An antibody Fv against a bacterial sigma factor

The starting design is an antibody Fv that sits against a helical surface of a bacterial sigma factor, with loops from both chains in contact. All structures and binding effects described here are computed, not measured, and may be mistaken.

Target sequence: MAGDAVAAVEHVFRQEKGRVLAGLMRRFGDLGLAEDVLQEACRKALELWPRTGIPDNPAAWLSSVARNAGLDRRCCT

Starting design: VH: QVQLKESGPGLVAPSQSLSITCTVSGFSLTDDYVNWVRQPPGKGLEWLGMIGSSGSTYYNSALKSRLSISKDNSKSQVFLKMNSLHTDDTARYYCARSILYIMDYWGQGTTLTVSS VL: DIQMTQSPASLSASVGETVTITCRASGNIRIYLAWYQQKQGKSPQLLVYYTSRLADGVPSRFSGSGSGTQYSLKINSLQPEDFGSYYCQHIGSTPFTFGGGTKLEIK

Co-folded model of the target and the binder:
């Protein structure tokens, strides 16, 4: 299937990274944190999407998961 | 197209410091992570650390007190510094690009010998 | 930190044989395992990532499998160019430790 979850995650990471990071940067003001939580979201997609299928908007899904991870990290720092 | 090349001093005395430079081409240091790995003669691979696209650094726990990784994005260079060298630090040192922690492109490595 | 125990340390086999190399992780690393091939005097090259995905250009006679703490690399119908050293690496959390390696020699 052209929708291989690993390929989809790699595509978003290579092609959409700048746009997703810009959104995370506006929210958190910390590029290192923004990159870390995006990587975390991508790793979660690699585990989940083979079982659930690839979402209709993979970049939006990753943005949302990354944002939630960033909120969690800010709570504990 | 993607290439990494290590350069270093070759021979260093014990207790001194090491600086190795990784020069990259075919990708931007603002996009991808770079890892450092070493291999003592006749032995296996040891991950030393990495620097992220934003400059965040991660280190091997056992070596963290002696290691520093930094980079210059405009020169496409990543730097490995190691202090307080001993003969056990003799190894071939590699830099490798990673995407999502997969080290897909490696340099040819440069040999460091620590000897009096 | 996760430790990787790779076995065997060395292995002799003939062209055409099937061999299996194993790695055991000291904790659950889920899908986050990579395999590298290193030929004598050369840099390591990525062979398998995320447990079972072949890197570009890697022949289909290579396959990776495993889950949890137990992982394997299988080489079917061994070819002369397959001899060398193999390393597993977990890539789940830093530090990204390697297994001790397996030297695959021609019998």
């Amino acid at each position: 299937m052209a929708g291989d979850a690993v390929a989809a995650v790699e595509h978003v990471f290579r092609q959409e990274k700048g746009r997703v990071l810009a959104g995370l940067m506006r929210r958190f003001g910390d590029l290192g944190l923004a990159e870390d939580v995006l990587q975390e979201a991508c790793r979660k997609a690699l585990e989940l999407w083979p079982r659930t299928g690839i979402p209709d908007n993979p970049a939006a899904w990753l943005s949302s998961v990354a944002r939630n991870a960033g909120l969690d990290r800010r709570c504990c720092t | 197209q993607v290439q990494l090349k290590e350069s270093g001093p070759g021979l260093v005395a014990p207790s001194q410091s090491l600086s190795i430079t990784c020069t990259v081409s075919g990708f931007s240091l603002t996009d991808d992570y770079v890892n450092w790995v070493r291999q003592p003669p006749g032995k296996g691979l040891e991950w030393l650390g990495m620097i992220g696209s934003s400059g965040s650094t991660y280190y091997n726990s056992a070596l963290k007190s002696r290691l520093s990784i930094s980079k210059d994005n405009s020169k496409s260079q990543v730097f490995l510094k190691m202090n307080s060298l001993h003969t056990d630090d003799t190894a071939r040192y590699y830099c490798a690009r990673s995407i999502l922690y997969i080290m897909d492109y490696w340099g040819q490595g440069t040999t460091l010998t620590v000897s009096s | 930190d996760i430790q990787m125990t790779q076995s065997p340390a060395s292995l002799s086999a003939s062209v055409g044989e099937t061999v299996t190399i194993t790695c055991r992780a000291s904790g659950n690393i889920r899908i986050y395992l990579a395999w590298y091939q290193q030929k004598q005097g050369k840099s390591p090259q990525l062979l398998v990532y995320y447990t079972s995905r072949l890197a570009d250009g890697v022949p289909s006679r290579f396959s990776g499998s495993g889950s949890g703490t137990q992982y394997s690399l299988k080489i079917n119908s061994l070819q002369p160019e397959d001899f060398g050293s193999y390393y597993c690496q977990h890539i789940g959390s830093t530090p990204f430790t390697f297994g001790g390696g397996t030297k695959l020699e021609i019998k």

Residues are numbered sequentially along each chain, not by an antibody scheme. In CDR-H3, heavy-chain Ile99, Leu100 and Tyr101 together cover the target's Phe13, Gln39, Cys42 and Arg43. CDR-H1 and CDR-H2 add hydrogen bonds to the target's Lys17, Glu35, Asp36 and Gln39. Light-chain Arg30 and Tyr32 engage the target's Glu47, light-chain Tyr50 lies against the target's Val6 and Leu46, and the CDR-L3 backbone hydrogen-bonds to the target's Arg43. Each step mutates the best design so far, called the reference, and is compared with it.

In the first step, the binder bearing light-chain G92I is predicted to hold the target better than the reference. This CDR-L3 position makes a backbone hydrogen bond to the target's Arg43 both before and after the mutation, so the contacts do not explain the gain. Isoleucine allows fewer backbone conformations than glycine and may steady the loop. The mutation is carried forward.

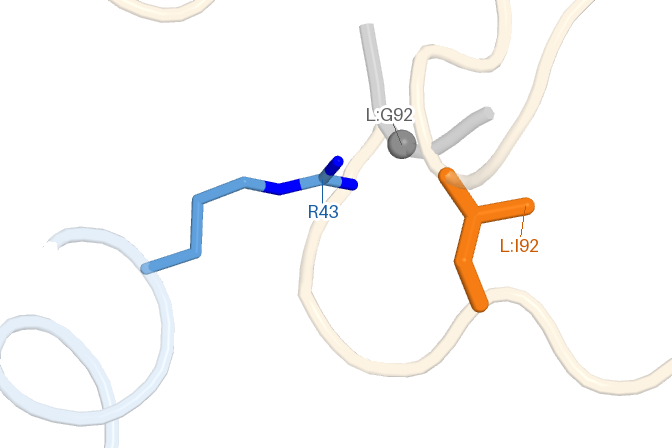
Light-chain G92I beside the target's Arg43, with the old side chain gray, the new one orange and target residues blue. These views use one predicted model apiece and draw its polar contacts as dashes; the discussion ignores those that don't recur across predictions.

The heavy-chain pair Y33H/G52H sharply lowers predicted affinity. In the reference, heavy-chain Tyr33 of CDR-H1 rests against the target's Gln39, and heavy-chain Gly52 of CDR-H2 only grazes the target's Glu35. The variant cannot be placed reliably on the target. Loss of the tyrosine packing or crowding by a ring in place of glycine could be responsible, and both mutations are discarded.

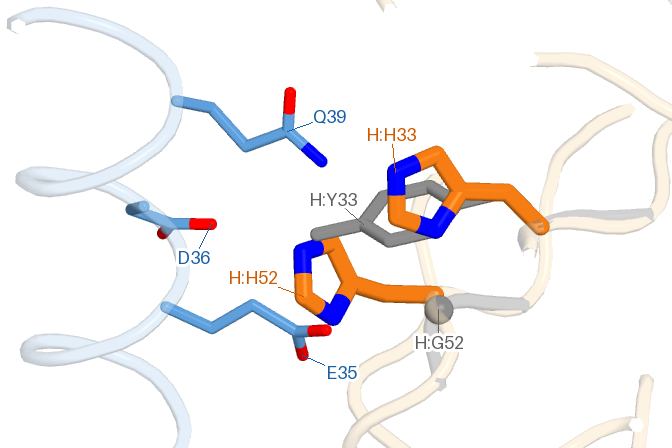
Heavy-chain Y33H/G52H, laid onto the earlier pose, with the target's Glu35, Asp36 and Gln39.

The light-chain I92Y variant should bind less tightly than the reference. The backbone hydrogen bond to the target's Arg43 survives, but the aromatic ring finds no new partner. The contacts offer no clear cause for the decline, and isoleucine stays.

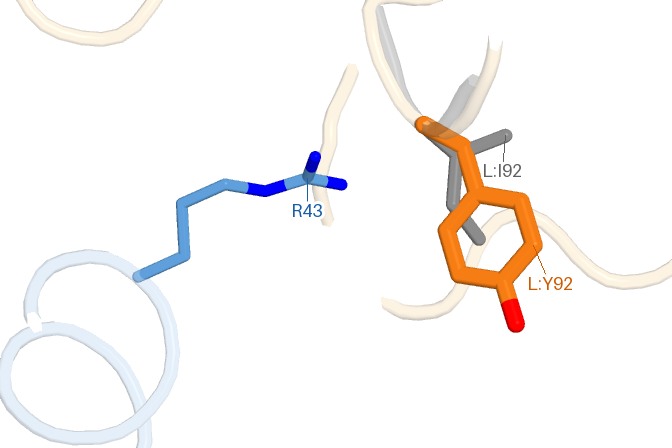
Light-chain I92Y beside the target's Arg43.

With light-chain Y32F/I92Y, the binder is expected to hold the target better than the reference. Light-chain Tyr32, in CDR-L1, had hydrogen-bonded to the target's Glu47 and to the backbone of its Arg43. Phenylalanine gives up both bonds but still lies against both residues, while light-chain Tyr92 keeps its backbone bond to the target's Arg43.

This variant differs from the previous one only by Y32F, so removing the hydroxyl helps when light-chain Tyr92 is present. A partly buried hydroxyl must shed water, and its hydrogen bonds may not repay that cost here. Whether Y32F would help alone is untested. Both mutations enter the reference.

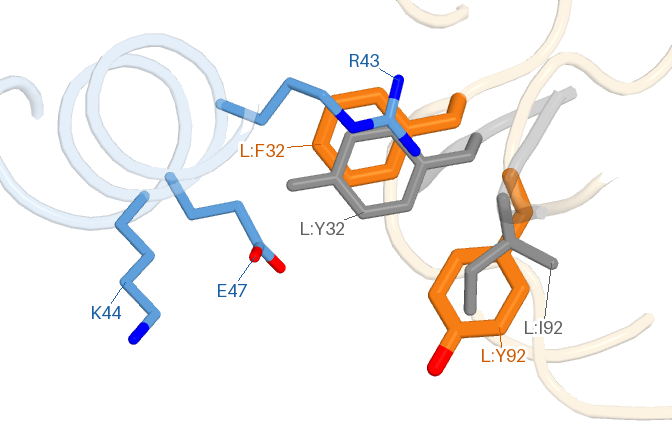
Light-chain Y32F/I92Y with the target's Arg43, Lys44 and Glu47.

Heavy-chain S54D/Y101F brings a large drop in computed affinity. Heavy-chain Ser54, in CDR-H2, had touched the target's Leu31 and hydrogen-bonded to its Glu35 through both backbone and side chain. Heavy-chain Tyr101 had lain against the target's Gln39 and Arg43. No dependable binding mode emerges for the variant. Repulsion between the new aspartate and the target's Glu35 is a plausible cause, although the two mutations are not separated. Neither is kept.

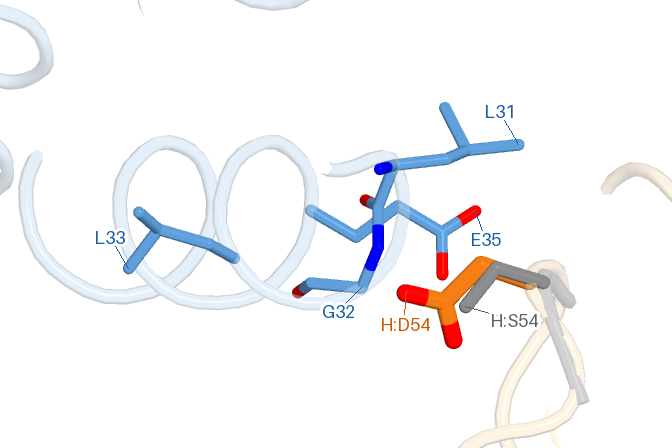
Heavy-chain S54D, laid onto the earlier pose, with the target's Leu31, Gly32, Leu33 and Glu35.

The heavy-chain I99R/L100F variant should bind more weakly than the reference. Heavy-chain Arg99 trades packing on the target's Phe13 for a salt bridge to its Glu10, but also approaches the like charge of its Arg14. Heavy-chain Phe100 keeps the target's Phe13 and Cys42, leaves Gln39, and spreads to Val9, Glu10 and Leu46. Meanwhile, light-chain Ile31 loses touch with the target's Leu46. Repulsion and displaced packing may outweigh the added contacts, and the pair is dropped.

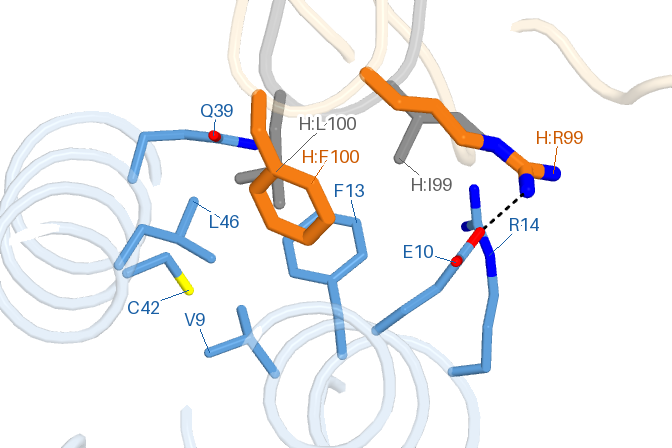
Heavy-chain I99R/L100F with the target's Val9, Glu10, Phe13, Arg14, Gln39, Cys42 and Leu46.

The binder bearing heavy-chain G52L/L100F is predicted to hold the target less well than the reference. Heavy-chain Leu52 turns a glancing contact with the target's Glu35 into real packing, and heavy-chain Phe100 adds the target's Val9 to the three partners that leucine had. A nonpolar group beside a carboxylate can hinder its hydration, and the ring may fit less well than leucine, but neither explanation is isolated. The reference stands.

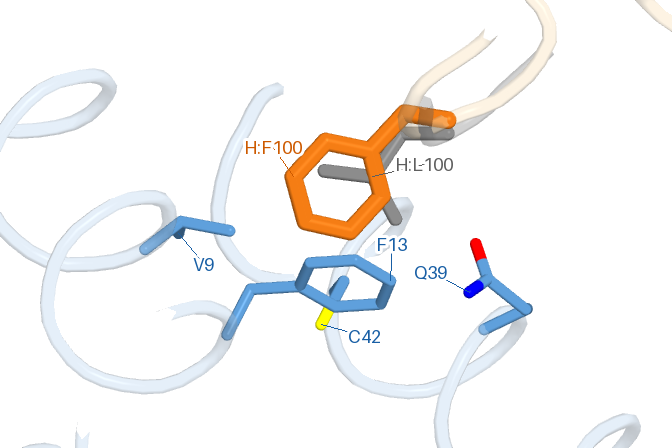
Heavy-chain L100F with the target's Val9, Phe13, Gln39 and Cys42.

On its own, heavy-chain I99R lowers predicted affinity. The packing of isoleucine on the target's Phe13 disappears, and arginine merely brushes the target's Gln39. Light-chain Phe32 gains contact with the target's Leu46, but heavy-chain Asp31 loses its backbone bond to the target's Lys17, and heavy-chain Ser53 and Ser54 each lose a bond to the target's Glu35. In this setting, the mutation seems to unsettle the neighboring loops, and it is set aside.

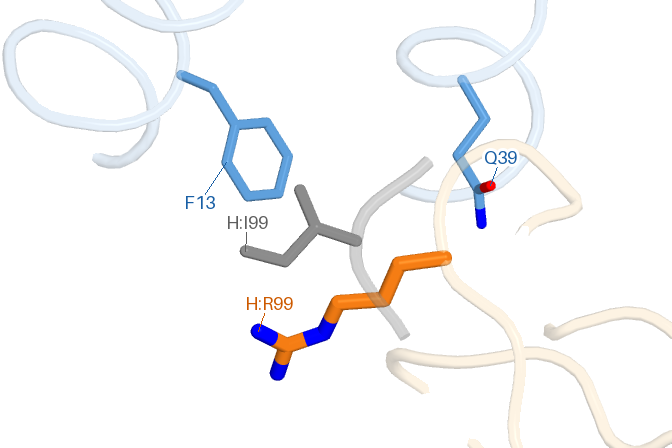
Heavy-chain I99R with the target's Phe13 and Gln39.

The heavy-chain L100I variant should bind less tightly than the reference. Isoleucine still reaches the target's Phe13 and Cys42 but no longer its Gln39, which heavy-chain Tyr33 now contacts. The two isomers are similarly nonpolar, so the result suggests that shape matters: isoleucine branches nearer the backbone and may fill this site less well. Leucine is retained.

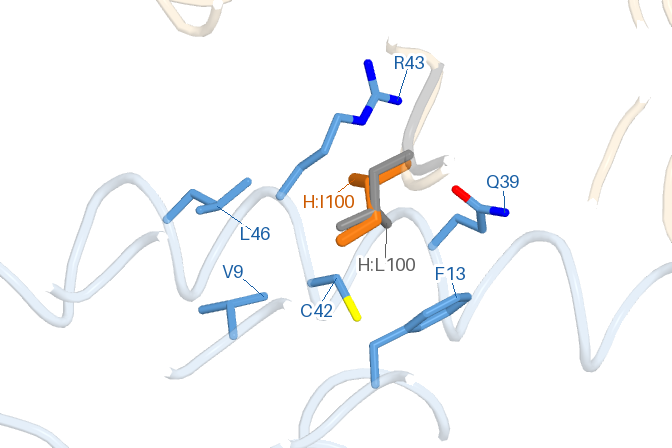
Heavy-chain L100I with the target's Val9, Phe13, Gln39, Cys42, Arg43 and Leu46.

With heavy-chain Y58G, the binder is expected to hold the target less well than the reference. Removing this CDR-H2 side chain removes a hydrogen bond to the target's Asp36, and glycine makes no lasting contact. Light-chain Ile31 and Phe32 also stop packing against the target's Glu47, so the tyrosine may help orient the whole Fv. It stays in place.

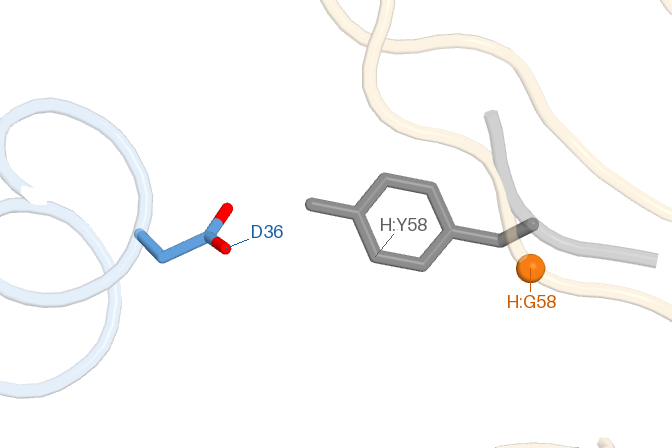
Heavy-chain Y58G beside the target's Asp36.

Light-chain Y49G leaves predicted affinity about the same. This framework tyrosine only skims the target's Val6 and Glu10, and glycine has no persistent partner. Heavy-chain Leu100 also loses contact with the target's Gln39, without evident cost. The ring appears to contribute little in this pose, but removing it brings no advantage and the reference is unchanged.

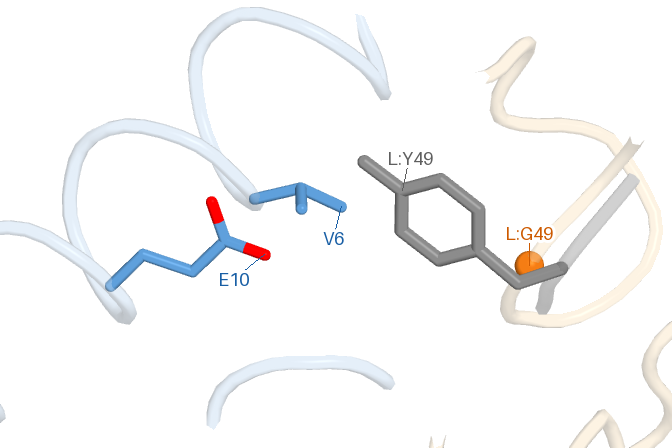
Light-chain Y49G with the target's Val6 and Glu10.

The heavy-chain D31S/L100F variant should bind more weakly than the reference, and its pose shifts. In CDR-H1, heavy-chain residue 31 exchanges a backbone bond to the target's Lys17 for a faint contact with its Gln39. Heavy-chain Phe100 retains leucine's partners and adds a backbone bond to the target's Gln39, against which heavy-chain Tyr33 also packs. However, light-chain Arg30 and Ile31 lose their packing on the target's Glu47 and Leu46, respectively. The shift may cost the light chain more than the heavy chain gains, and the pair is not adopted.

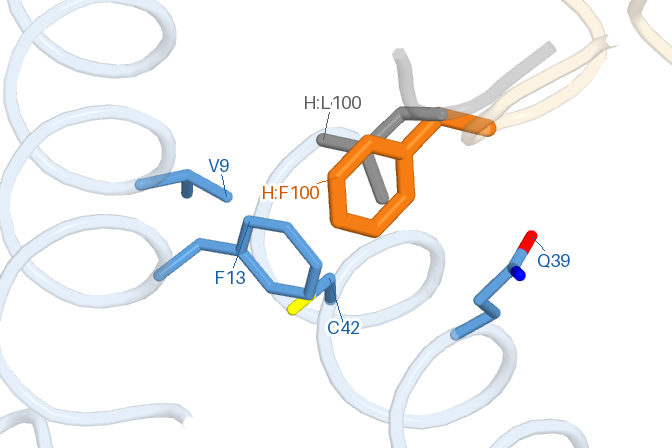
Heavy-chain L100F with the target's Val9, Phe13, Gln39 and Cys42.

The binder bearing heavy-chain Y101M and light-chain Y49F is predicted to hold the target about as well as the reference. Heavy-chain Met101 keeps contact with the target's Arg43 but not its Gln39, and light-chain Phe49 makes no stable contact. Nearby changes seem to balance: heavy-chain Ser53 gains a hydrogen bond to the target's Lys17, for example, while light-chain Ile91 loses one to the target's Arg43. Both tyrosines remain in the reference.

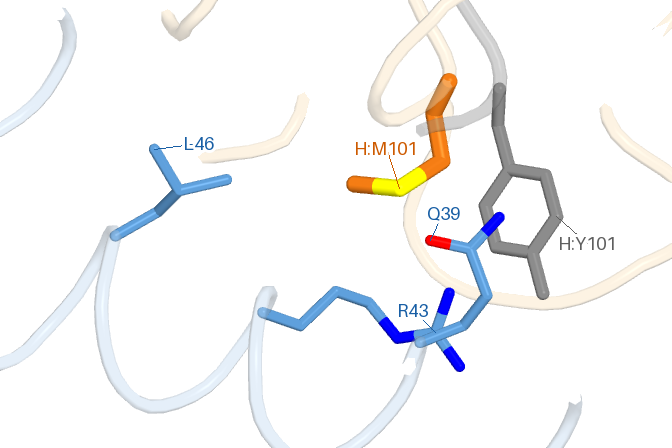
Heavy-chain Y101M with the target's Gln39, Arg43 and Leu46.

Heavy-chain I99E/L100Y greatly lowers computed affinity. Both original side chains packed against the target's Phe13, with leucine also reaching its Gln39 and Cys42, and the variant has no trustworthy pose. Bringing a carboxylate and a bulky, hydroxyl-bearing ring to this largely nonpolar patch together may be too disruptive. Both mutations are rejected.

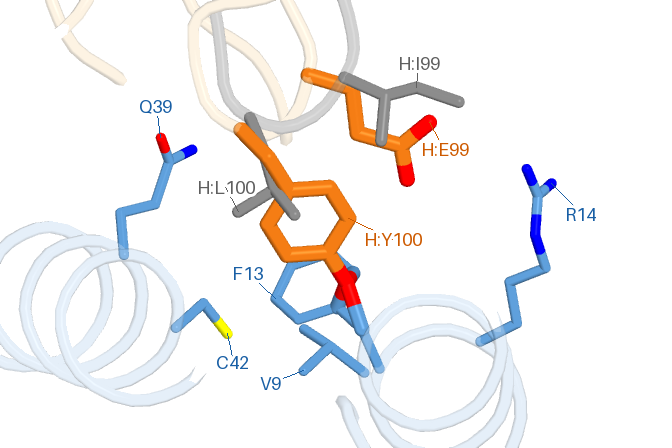
Heavy-chain I99E/L100Y, laid onto the earlier pose, with the target's Val9, Phe13, Arg14, Gln39 and Cys42.

The heavy-chain D31S/I99R variant should bind more tightly than the reference. Heavy-chain Ser31 directs a backbone hydrogen bond to the target's Gln39 instead of its Lys17, while heavy-chain Arg99 gives up the target's Phe13 and only grazes its Gln39. Heavy-chain Tyr33 gains packing on that same glutamine. Heavy-chain Ser53 settles against the target's Gly32 and Glu35, and both it and heavy-chain Ser54 lose bonds to that glutamate and now bond to the target's Asp36.

Since I99R alone is unfavorable, D31S makes the difference when the arginine is present, though it brought no gain alongside L100F. Removing a negative charge may let the heavy-chain loops settle along this acidic helix. Both mutations are kept.

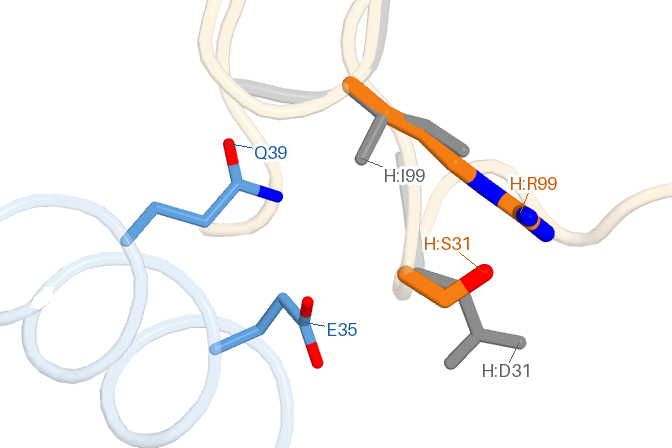
Heavy-chain D31S/I99R, with the earlier binder laid onto the new pose, beside the target's Glu35 and Gln39.

The best design overall thus carries heavy-chain D31S/I99R and light-chain Y32F/G92Y. It is predicted to bind far better than the starting design, with moderate confidence in the modelled interface.

Final design: VH: QVQLKESGPGLVAPSQSLSITCTVSGFSLTSDYVNWVRQPPGKGLEWLGMIGSSGSTYYNSALKSRLSISKDNSKSQVFLKMNSLHTDDTARYYCARSRLYIMDYWGQGTTLTVSS VL: DIQMTQSPASLSASVGETVTITCRASGNIRIFLAWYQQKQGKSPQLLVYYTSRLADGVPSRFSGSGSGTQYSLKINSLQPEDFGSYYCQHIYSTPFTFGGGTKLEIK

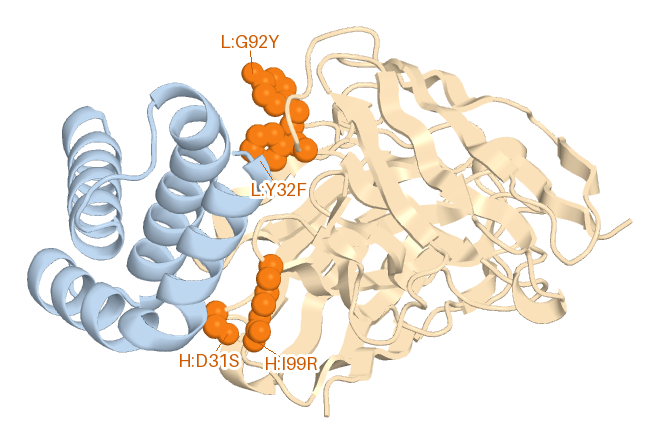
The final complex, with the target pale blue, the binder pale orange and the side chains that differ from the start as orange spheres.

For this target, the predictions favor leucine at heavy-chain position 100, against the target's Phe13, Gln39 and Cys42. Every variant replacing it fares worse, though only isoleucine is tested alone. Around the target's Glu35, Asp36 and Gln39, they favor neutral hydrogen-bonding residues: heavy-chain Ser31 (paired with Arg99), Tyr33, Ser53 and Ser54. Heavy-chain Tyr58 also seems worth keeping, although its bond to the target's Asp36 is not evident in the final pose.

Near the target's Arg43, Leu46 and Glu47, the preference is for light-chain Phe32 together with Tyr92, which in the final pose also packs against and hydrogen-bonds to the target's Glu47. Light-chain Tyr50 covers the target's Val6 and Leu46, and light-chain Arg30 and Arg53 pair with the target's Glu47 and Glu10, respectively. Light-chain position 49 and heavy-chain position 101 appear more tolerant.

The predictions caution against acidic residues at heavy-chain positions 54 and 99 and bulk at heavy-chain position 52, though each appears only in a double mutant. They also caution against judging a design by its added contacts, or a mutation apart from its neighbors.